# Reshaping a minibinder against a GAF domain-containing protein

The target is a GAF domain-containing protein from Halobacteriovorax, possibly just one domain of it. Its site is a largely helical surface bordered by loops and a strand. The binder is a 92-residue minibinder.

Target sequence: MLAPVLRGGADDRELIYNIEVYKWIIEARNKISKLADWIGIYYKSEYISGEKSSDLLLGPYIGESTDHVKIPISEGLCGLALREERVVNIGDVNEDSRHIACSLKTKSELIIPLKNSYGDSIAELDIDSNMLNAFSKEVEEELKEFCLTFPLK

Starting binder: MTEEEKRRQSMEITPEKEKDIMDLLDIAVDVAKELRENGDKLSKEELQELIELLEREKEEFIKKPGRDLVARNAALQNVDLVIRALKRKKNQ

Predicted starting complex, target first:
């Protein structure tokens, strides 16, 4: 699905970029297709919109719609991954108080920071599964390597 | 197999179905790039030809319904956004 911020008149560069990110997400999902019930991008606000803000903005995704279109970087597992600049791999989100429930069905979550050519985190790949312990270390490592190919604006 | 496992299996993208989706998105990207690079030089007739191209590609894509409805619907939404951008340009 397209990010809500783009619905009212995104310019041609934004259209192209969003389609490229969708194509990339489909490829990422194919690497783990039985495991991902939701897979999508959250951008740092300054990267995607230019606003100096601590909020994460929902980008392209595949899965059920969500009300979490804007997440403070201080909150949830998505914020944790970017604040601490690390992969977050939670086998049971119901045992982690930092989790913000996006779906009642979600049982495990994998979040991988996405970096620009300077090594700065500008976004993250967020993957939810309705299965416990869905993301093995091997899956995590494969996706980390694939994330190096994330399309930059 | 549980009902959830059956649903997950039916949602898997096969190489043939992924190529189908990727081909549609590639066409949408190509048209969007043409609009970005040459939009001010395209006549109303040329813009209409691009709109009709994308409409035909959507129709052909819909005739080949796959099992991954979420990804297929997302691809169609991206094509629709490009069509809307072409129509806005044509009506300037």
């Amino acid at each position: 699905m397209l990010a809500p911020v783009l619905r009212g008149g995104a310019d041609d560069r934004e259209l192209i970029y969003n389609i490229e990110v969708y194509k990339w997400i489909i490829e990422a999902r194919n690497k783990i297709s039985k495991l991902a019930d939701w897979i999508g991008i959250y951008y740092k606000s300054e990267y995607i919109s230019g606003e100096k803000s601590s909020d994460l903005l929902l980008g392209p995704y595949i899965g059920e719609s969500t009300d979490h279109v804007k997440i403070p970087i201080s909150e949830g597992l998505c914020g944790l991954a970017l604040r601490e600049e690390r992969v977050v791999n939670i086998g049971d989100v119901n045992e982690d108080s930092r989790h913000i429930a996006c779906s009642l069905k979600t049982k495990s979550e994998l979040i991988i920071p996405l970096k620009n050519s300077y090594g700065d985190s500008i976004a993250e790949l967020d993957i939810d599964s309705n299965m416990l312990n869905a993301f093995s270390k091997e899956v995590e490592e494969e996706l980390k390597e694939f994330c190096l190919t994330f399309p930059l604006k | 197999m549980t009902e959830e496992e059956k649903r997950r299996q039916s949602m898997e993208i096969t190489p043939e179905k992924e190529k189908d989706i990727m081909d549609l998105l590639d066409i949408a990207v190509d048209v969007a790039k043409e609009l970005r690079e040459n939009g001010d030089k395209l006549s109303k007739e040329e813009l209409q030809e691009l709109i009709e191209l994308l409409e035909r590609e959507k129709e052909e894509f819909i005739k080949k319904p796959g099992r991954d409805l979420v990804a297929r619907n997302a691809a169609l939404q991206n094509v629709d956004l490009v069509i809307r951008a072409l129509k806005r340009k044509k009506n300037q």

Nothing here is measured: structures and binding outcomes alike are a model's predictions. Each step changes the baseline, meaning the best binder so far.

## Step 1: Positions 21 and 28

The changes are I to V at position 21 and A to S at position 28, both in the binder's second helix. The old residues graze target I26 and I19, respectively.

The pair appears to impair predicted binding. Both contacts stay marginal, although binder V82 now meets target L15. Less hydrophobic side chains may suit these isoleucines poorly. The baseline stays.

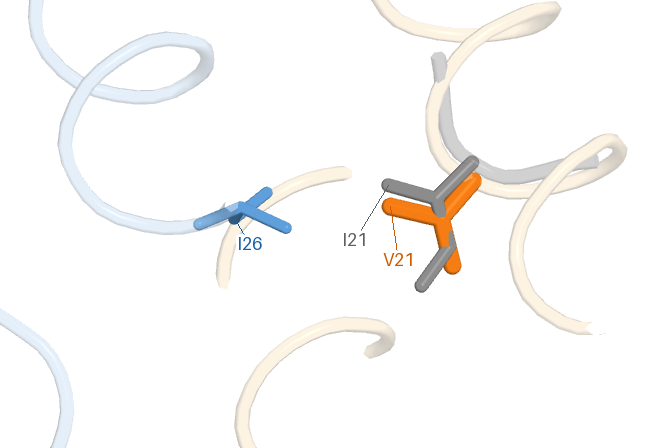
I to V at position 21 beside target I26, with the old side chain gray, the new one orange and the target blue. Dashes in these pictures mark polar contacts in a single prediction; a bond that most other predictions lack is treated as absent in the text.

## Step 2: Positions 71 and 81

In the binder's fourth helix, A to Y at position 71 accompanies L to I at position 81. A71 brushes target R29, while L81 rests against target L2 and L15.

Per the model, binding moves sharply downward. No reliable bound arrangement emerges, so the new contacts are unknown. Crowding by tyrosine is one possibility, but either change could be responsible.

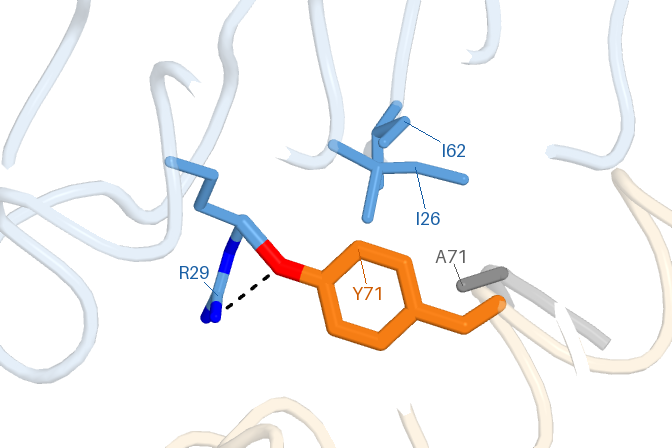
A to Y at position 71, with target I26, R29 and I62.

## Step 3: Positions 8 and 21

This step combines R to N at position 8 with I to L at position 21. R8, in the first helix, forms a salt bridge with target D37, hydrogen-bonds to the target's K34 backbone and touches its M131. I21 grazes target I26.

The binder is predicted to bind more loosely. It shifts, and although L21 settles against target I26, N8 finds no lasting partner. Losing arginine's interactions plausibly outweighs the added packing.

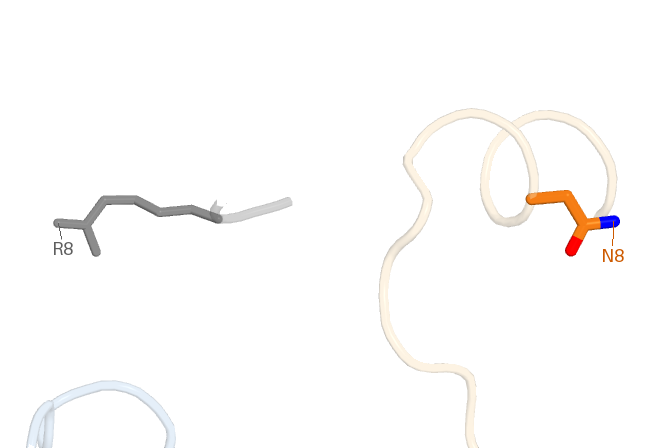
R to N at position 8, with the old binder overlaid on the new pose.

## Step 4: Positions 36 and 69

Next come R to H at position 36 and L to I at position 69. R36, in the second helix, lies against target D12 and I16. L69, in the fourth, makes no consistent contact.

The complex is expected to form much more readily, and this becomes the baseline. H36 keeps both partners and adds target R13, while I69 stays uninvolved. Elsewhere, binder E18, V29 and V82 gain contacts with target I26, E20 and L15, respectively. Mostly neutral histidine may sit beside positive R13 more comfortably than arginine, though neither change is tested alone.

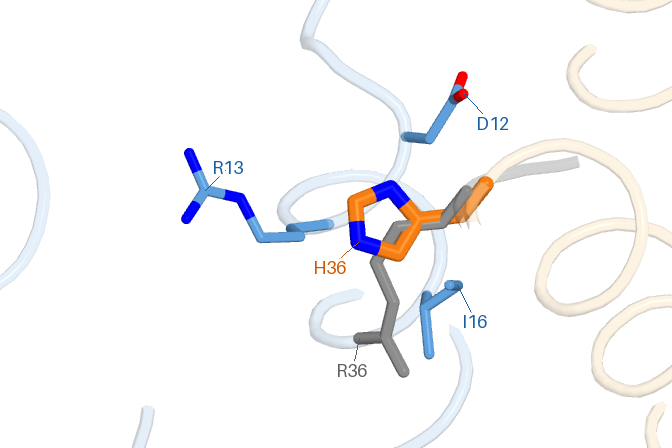
R to H at position 36, with target D12, R13 and I16.

## Step 5: Positions 18 and 29

The second helix takes E to L at position 18 and V to K at position 29. E18 touches target I26 and hydrogen-bonds to target N30. V29 contacts target I19 and E20.

This variant is a stronger binder in the model, so both changes carry forward. L18 leans on target N30. K29 keeps valine's partners, reaches target I16 and forms a salt bridge with target E20. That pairing may offset the nearby positive charge of target K23, along with packing lost as the binder shifts.

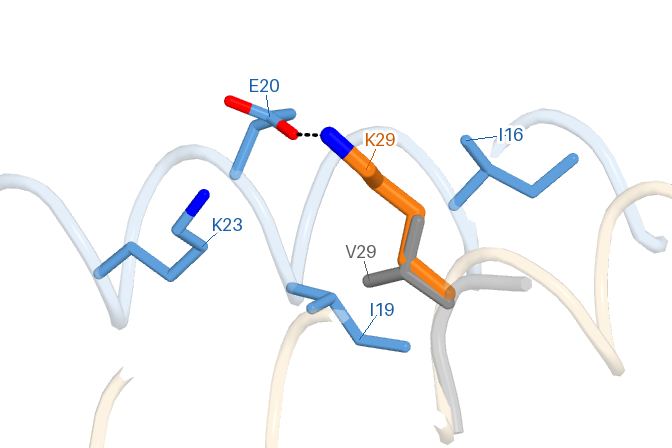
V to K at position 29, with target I16, I19, E20 and K23.

## Step 6: Positions 28 and 76

Here A to V at position 28 joins L to K at position 76. A28 only skims target I19, and L76 has no regular target partner.

There is reason to expect much weaker binding. Neither new residue engages the target more closely. Binder N78 loses target I19, while binder R8 gains target M131. These contacts do not explain so large a drop.

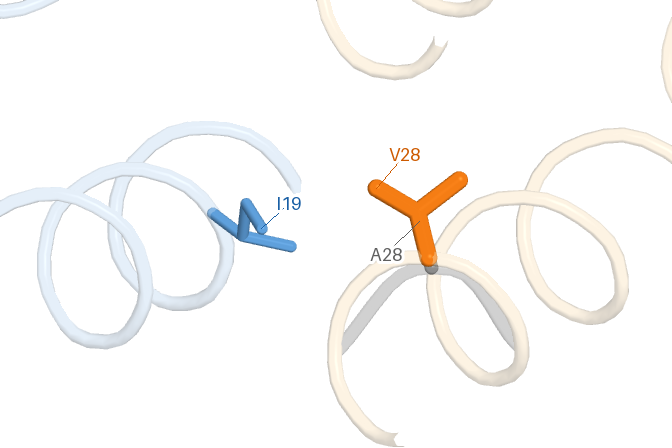
A to V at position 28, with target I19.

## Step 7: Positions 25 and 32

The changes are L to W at position 25 and A to Y at position 32, both in the second helix. L25 sits against target I19 and K23, and A32 lightly touches target L15 and I16.

The pair appears to impair modelled binding severely. The model cannot place the binder with confidence. Two large rings on one face may hold the helix away from the target.

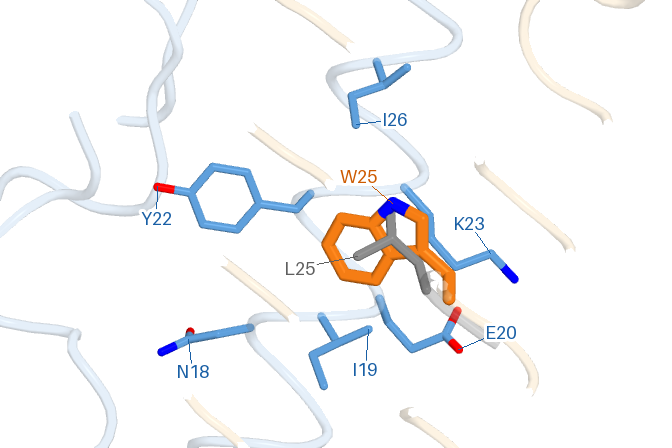
L to W at position 25, overlaid on the earlier pose, with target I19, Y22, K23 and I26.

## Step 8: Positions 12 and 18

E to P at position 12 comes with L to Y at position 18. E12 brushes target S33, and L18 contacts target N30.

Computed binding moves downward. The binder shifts, Y18 adds target I26, P12 has no stable contact, and binder M22 leaves target E27. Proline lacks a backbone amide hydrogen and may disturb the first helix, although tyrosine could also contribute.

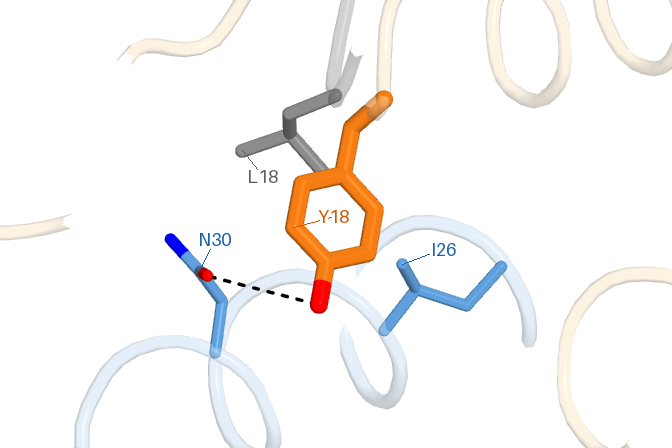
L to Y at position 18, with target I26 and N30.

## Step 9: Positions 25 and 70

This step tries L to I at position 25 and V to A at position 70. L25 contacts target I19 and K23, while V70, in the fourth helix, meets target I62.

The binder is predicted to bind about as before, and the baseline stays. I25 retains only target K23, A70 just grazes target R29 and I62, and binder K29 loses target I16. Some of this packing seems dispensable.

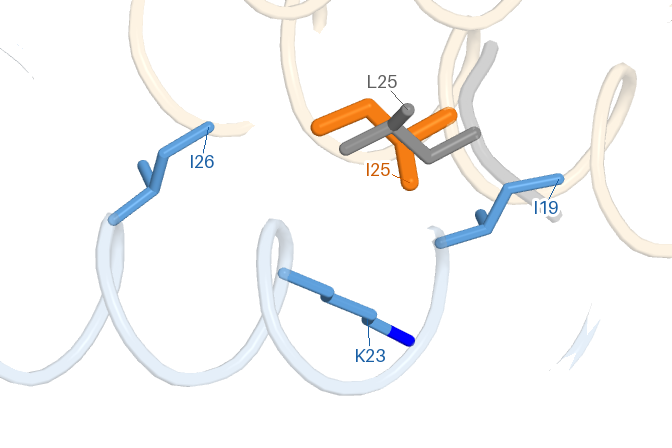
L to I at position 25, with target I19, K23 and I26.

## Step 10: Positions 29 and 78

K to Y at position 29 is paired with N to I at position 78. K29 lies along target I16 and I19 and forms a salt bridge with target E20. N78 touches target I19 and Y22.

The complex is expected to form less readily. Both new residues keep those neighbors, but Y29 replaces the salt bridge with a hydrogen bond, which may be the cost. Binder L25 and H36 also lose target I19 and R13, respectively.

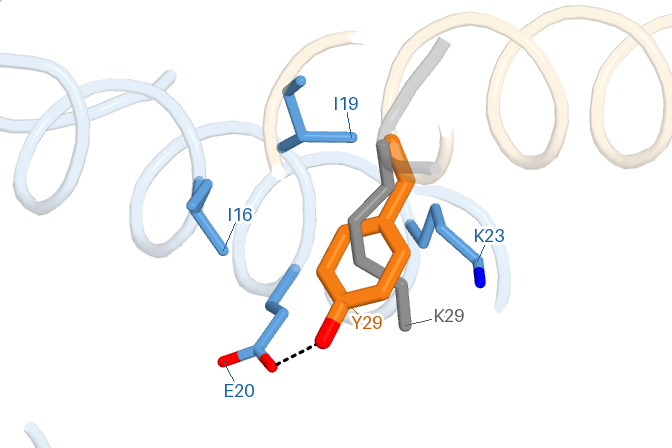
K to Y at position 29, with target I16, I19, E20 and K23.

## Step 11: Positions 18 and 74

Next are L to S at position 18 and A to E at position 74. L18 meets target N30, and A74, in the fourth helix, rests on target Y22.

The variant is a much weaker binder in the model. S18 hydrogen-bonds to target N30, and E74 to the target's M1 backbone while still touching Y22. Binder K29 loses its salt bridge. The new bonds may not repay that loss or the cost of placing a charge in largely nonpolar surroundings.

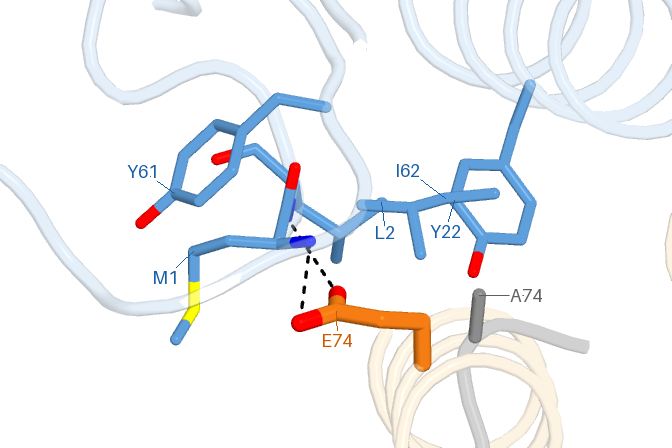
A to E at position 74, with target M1, L2, Y22, Y61 and I62.

## Step 12: Positions 18, 26 and 82

The changes are L to F at position 18, D to H at position 26 and V to M at position 82. L18 touches target N30, D26 forms a salt bridge with target K23, and V82 contacts target L15.

The model gives reason to expect far weaker binding. It finds no dependable placement. Removing the charge partner of target K23 is a plausible cause, but so is the added bulk.

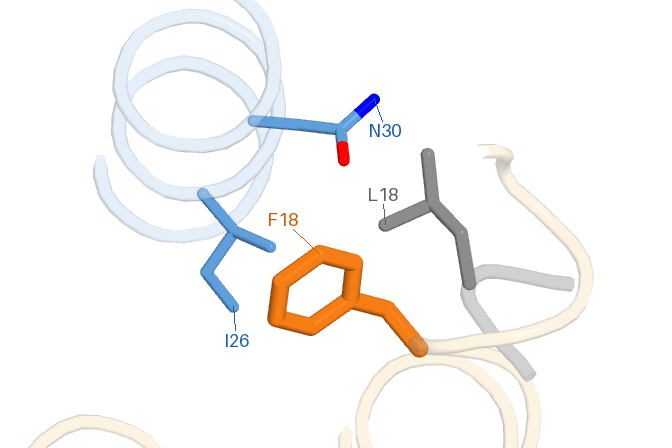
L to F at position 18, with target I26 and N30.

## Step 13: Positions 18, 25 and 77

This step combines L to M at position 18, L to F at position 25 and Q to V at position 77. L18 contacts target N30, L25 meets target I19 and K23, and Q77 hydrogen-bonds to the target's L2 backbone.

Together they appear to leave predicted binding about the same, so the baseline stays. In a shifted pose, M18 moves to target I26, F25 adds target Y22 and I26, and V77 touches target L2 without the hydrogen bond. Gains and losses may cancel.

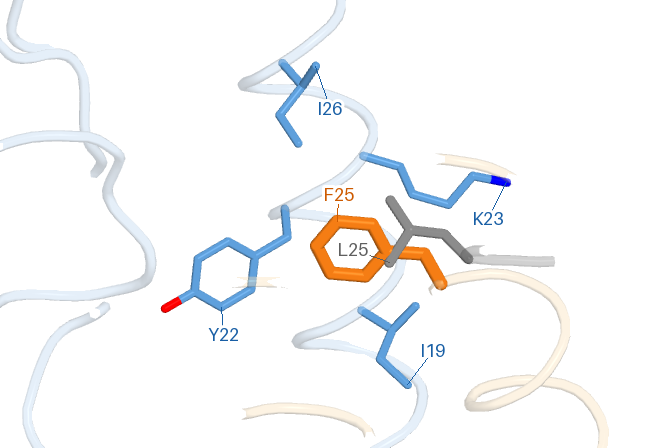
L to F at position 25, with target I19, Y22, K23 and I26.

## Step 14: Positions 8, 33 and 74

R to K at position 8 accompanies K to I at position 33 and A to V at position 74. In this baseline, R8 hydrogen-bonds to the target's K31 backbone, K33 touches target I16, and A74 meets target Y22.

Per the model, binding moves upward, and all three changes enter the baseline. K8 has no persistent partner, and I33 keeps target I16. V74 nestles among target P4, Y22 and I62, while binder V70 loses I62. Better hydrophobic fit at 33 or 74 may explain the gain.

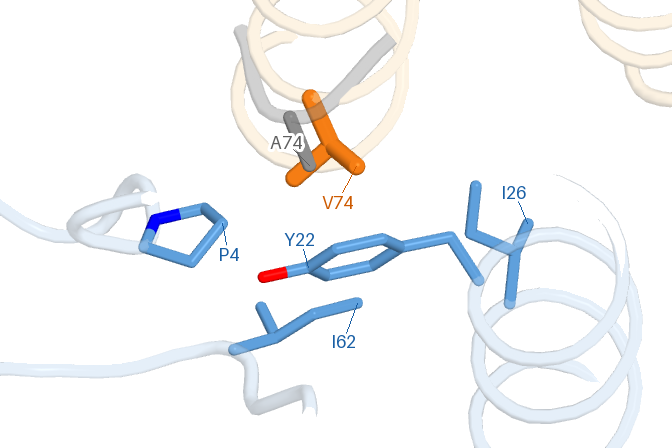
A to V at position 74, with target P4, Y22, I26 and I62.

## Step 15: Positions 74 and 81

The fourth helix takes V to M at position 74 and L to F at position 81. V74 contacts target P4, Y22 and I62, and L81 contacts target L6 and L15.

The binder is predicted to bind more loosely. Its pose shifts, and F81 adds target L2, but M74 trades target P4 and I62 for M1. The larger side chains may displace the helix.

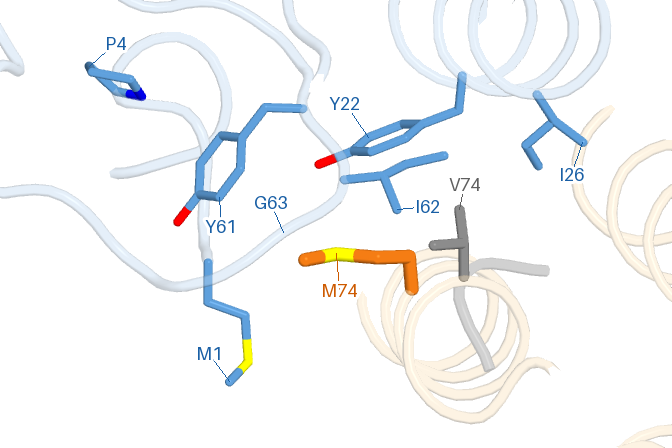
V to M at position 74, with target M1, P4, Y22 and I62.

## The resulting binder

The best design comes from step 14 and is predicted to bind far better than the start, with a confidently modelled interface. It carries K8, L18, K29, I33, H36, I69 and V74.

Final binder: MTEEEKRKQSMEITPEKLKDIMDLLDIAKDVAIELHENGDKLSKEELQELIELLEREKEEFIKKPGRDIVARNVALQNVDLVIRALKRKKNQ

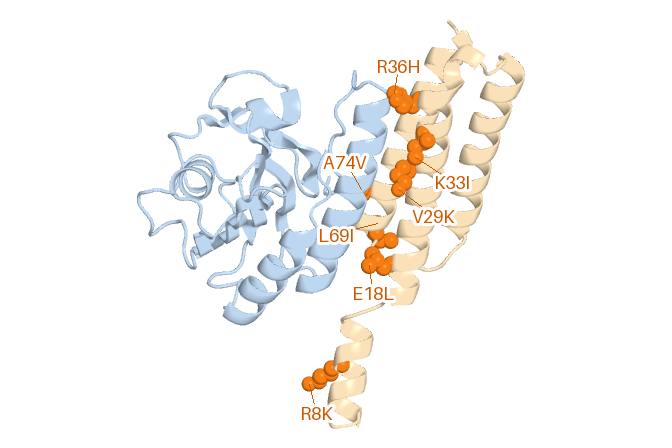
The final complex, with the target pale blue, the binder pale orange and side chains that differ from the start as orange spheres.

## What this target wants

The binder's second and fourth helices carry the interface. Because changes always come in groups, single-position preferences are inferences.

The predictions favor moderately sized hydrophobic side chains: binder M22, L25 and I33 along target I26, I19 and I16, binder V74 among target P4, Y22 and I62, and binder L81 and V82 against target L15. Position 25 also seems to tolerate isoleucine or phenylalanine, and position 18 suits leucine or methionine.

Around that packing, they favor complementary charges, with binder D26, K29 and D68 facing target K23, E20 and R29, respectively. A mostly neutral histidine at binder position 36 suits target D12 and R13.

They disfavor variants that remove the salt bridges at binder positions 26 or 29, put a charged or long side chain at 74, or introduce proline at 12. Designs with aromatic rings at 18, 32, 71 or 81, or with serine or valine replacing A28, also fare worse in the model, sometimes despite added contacts.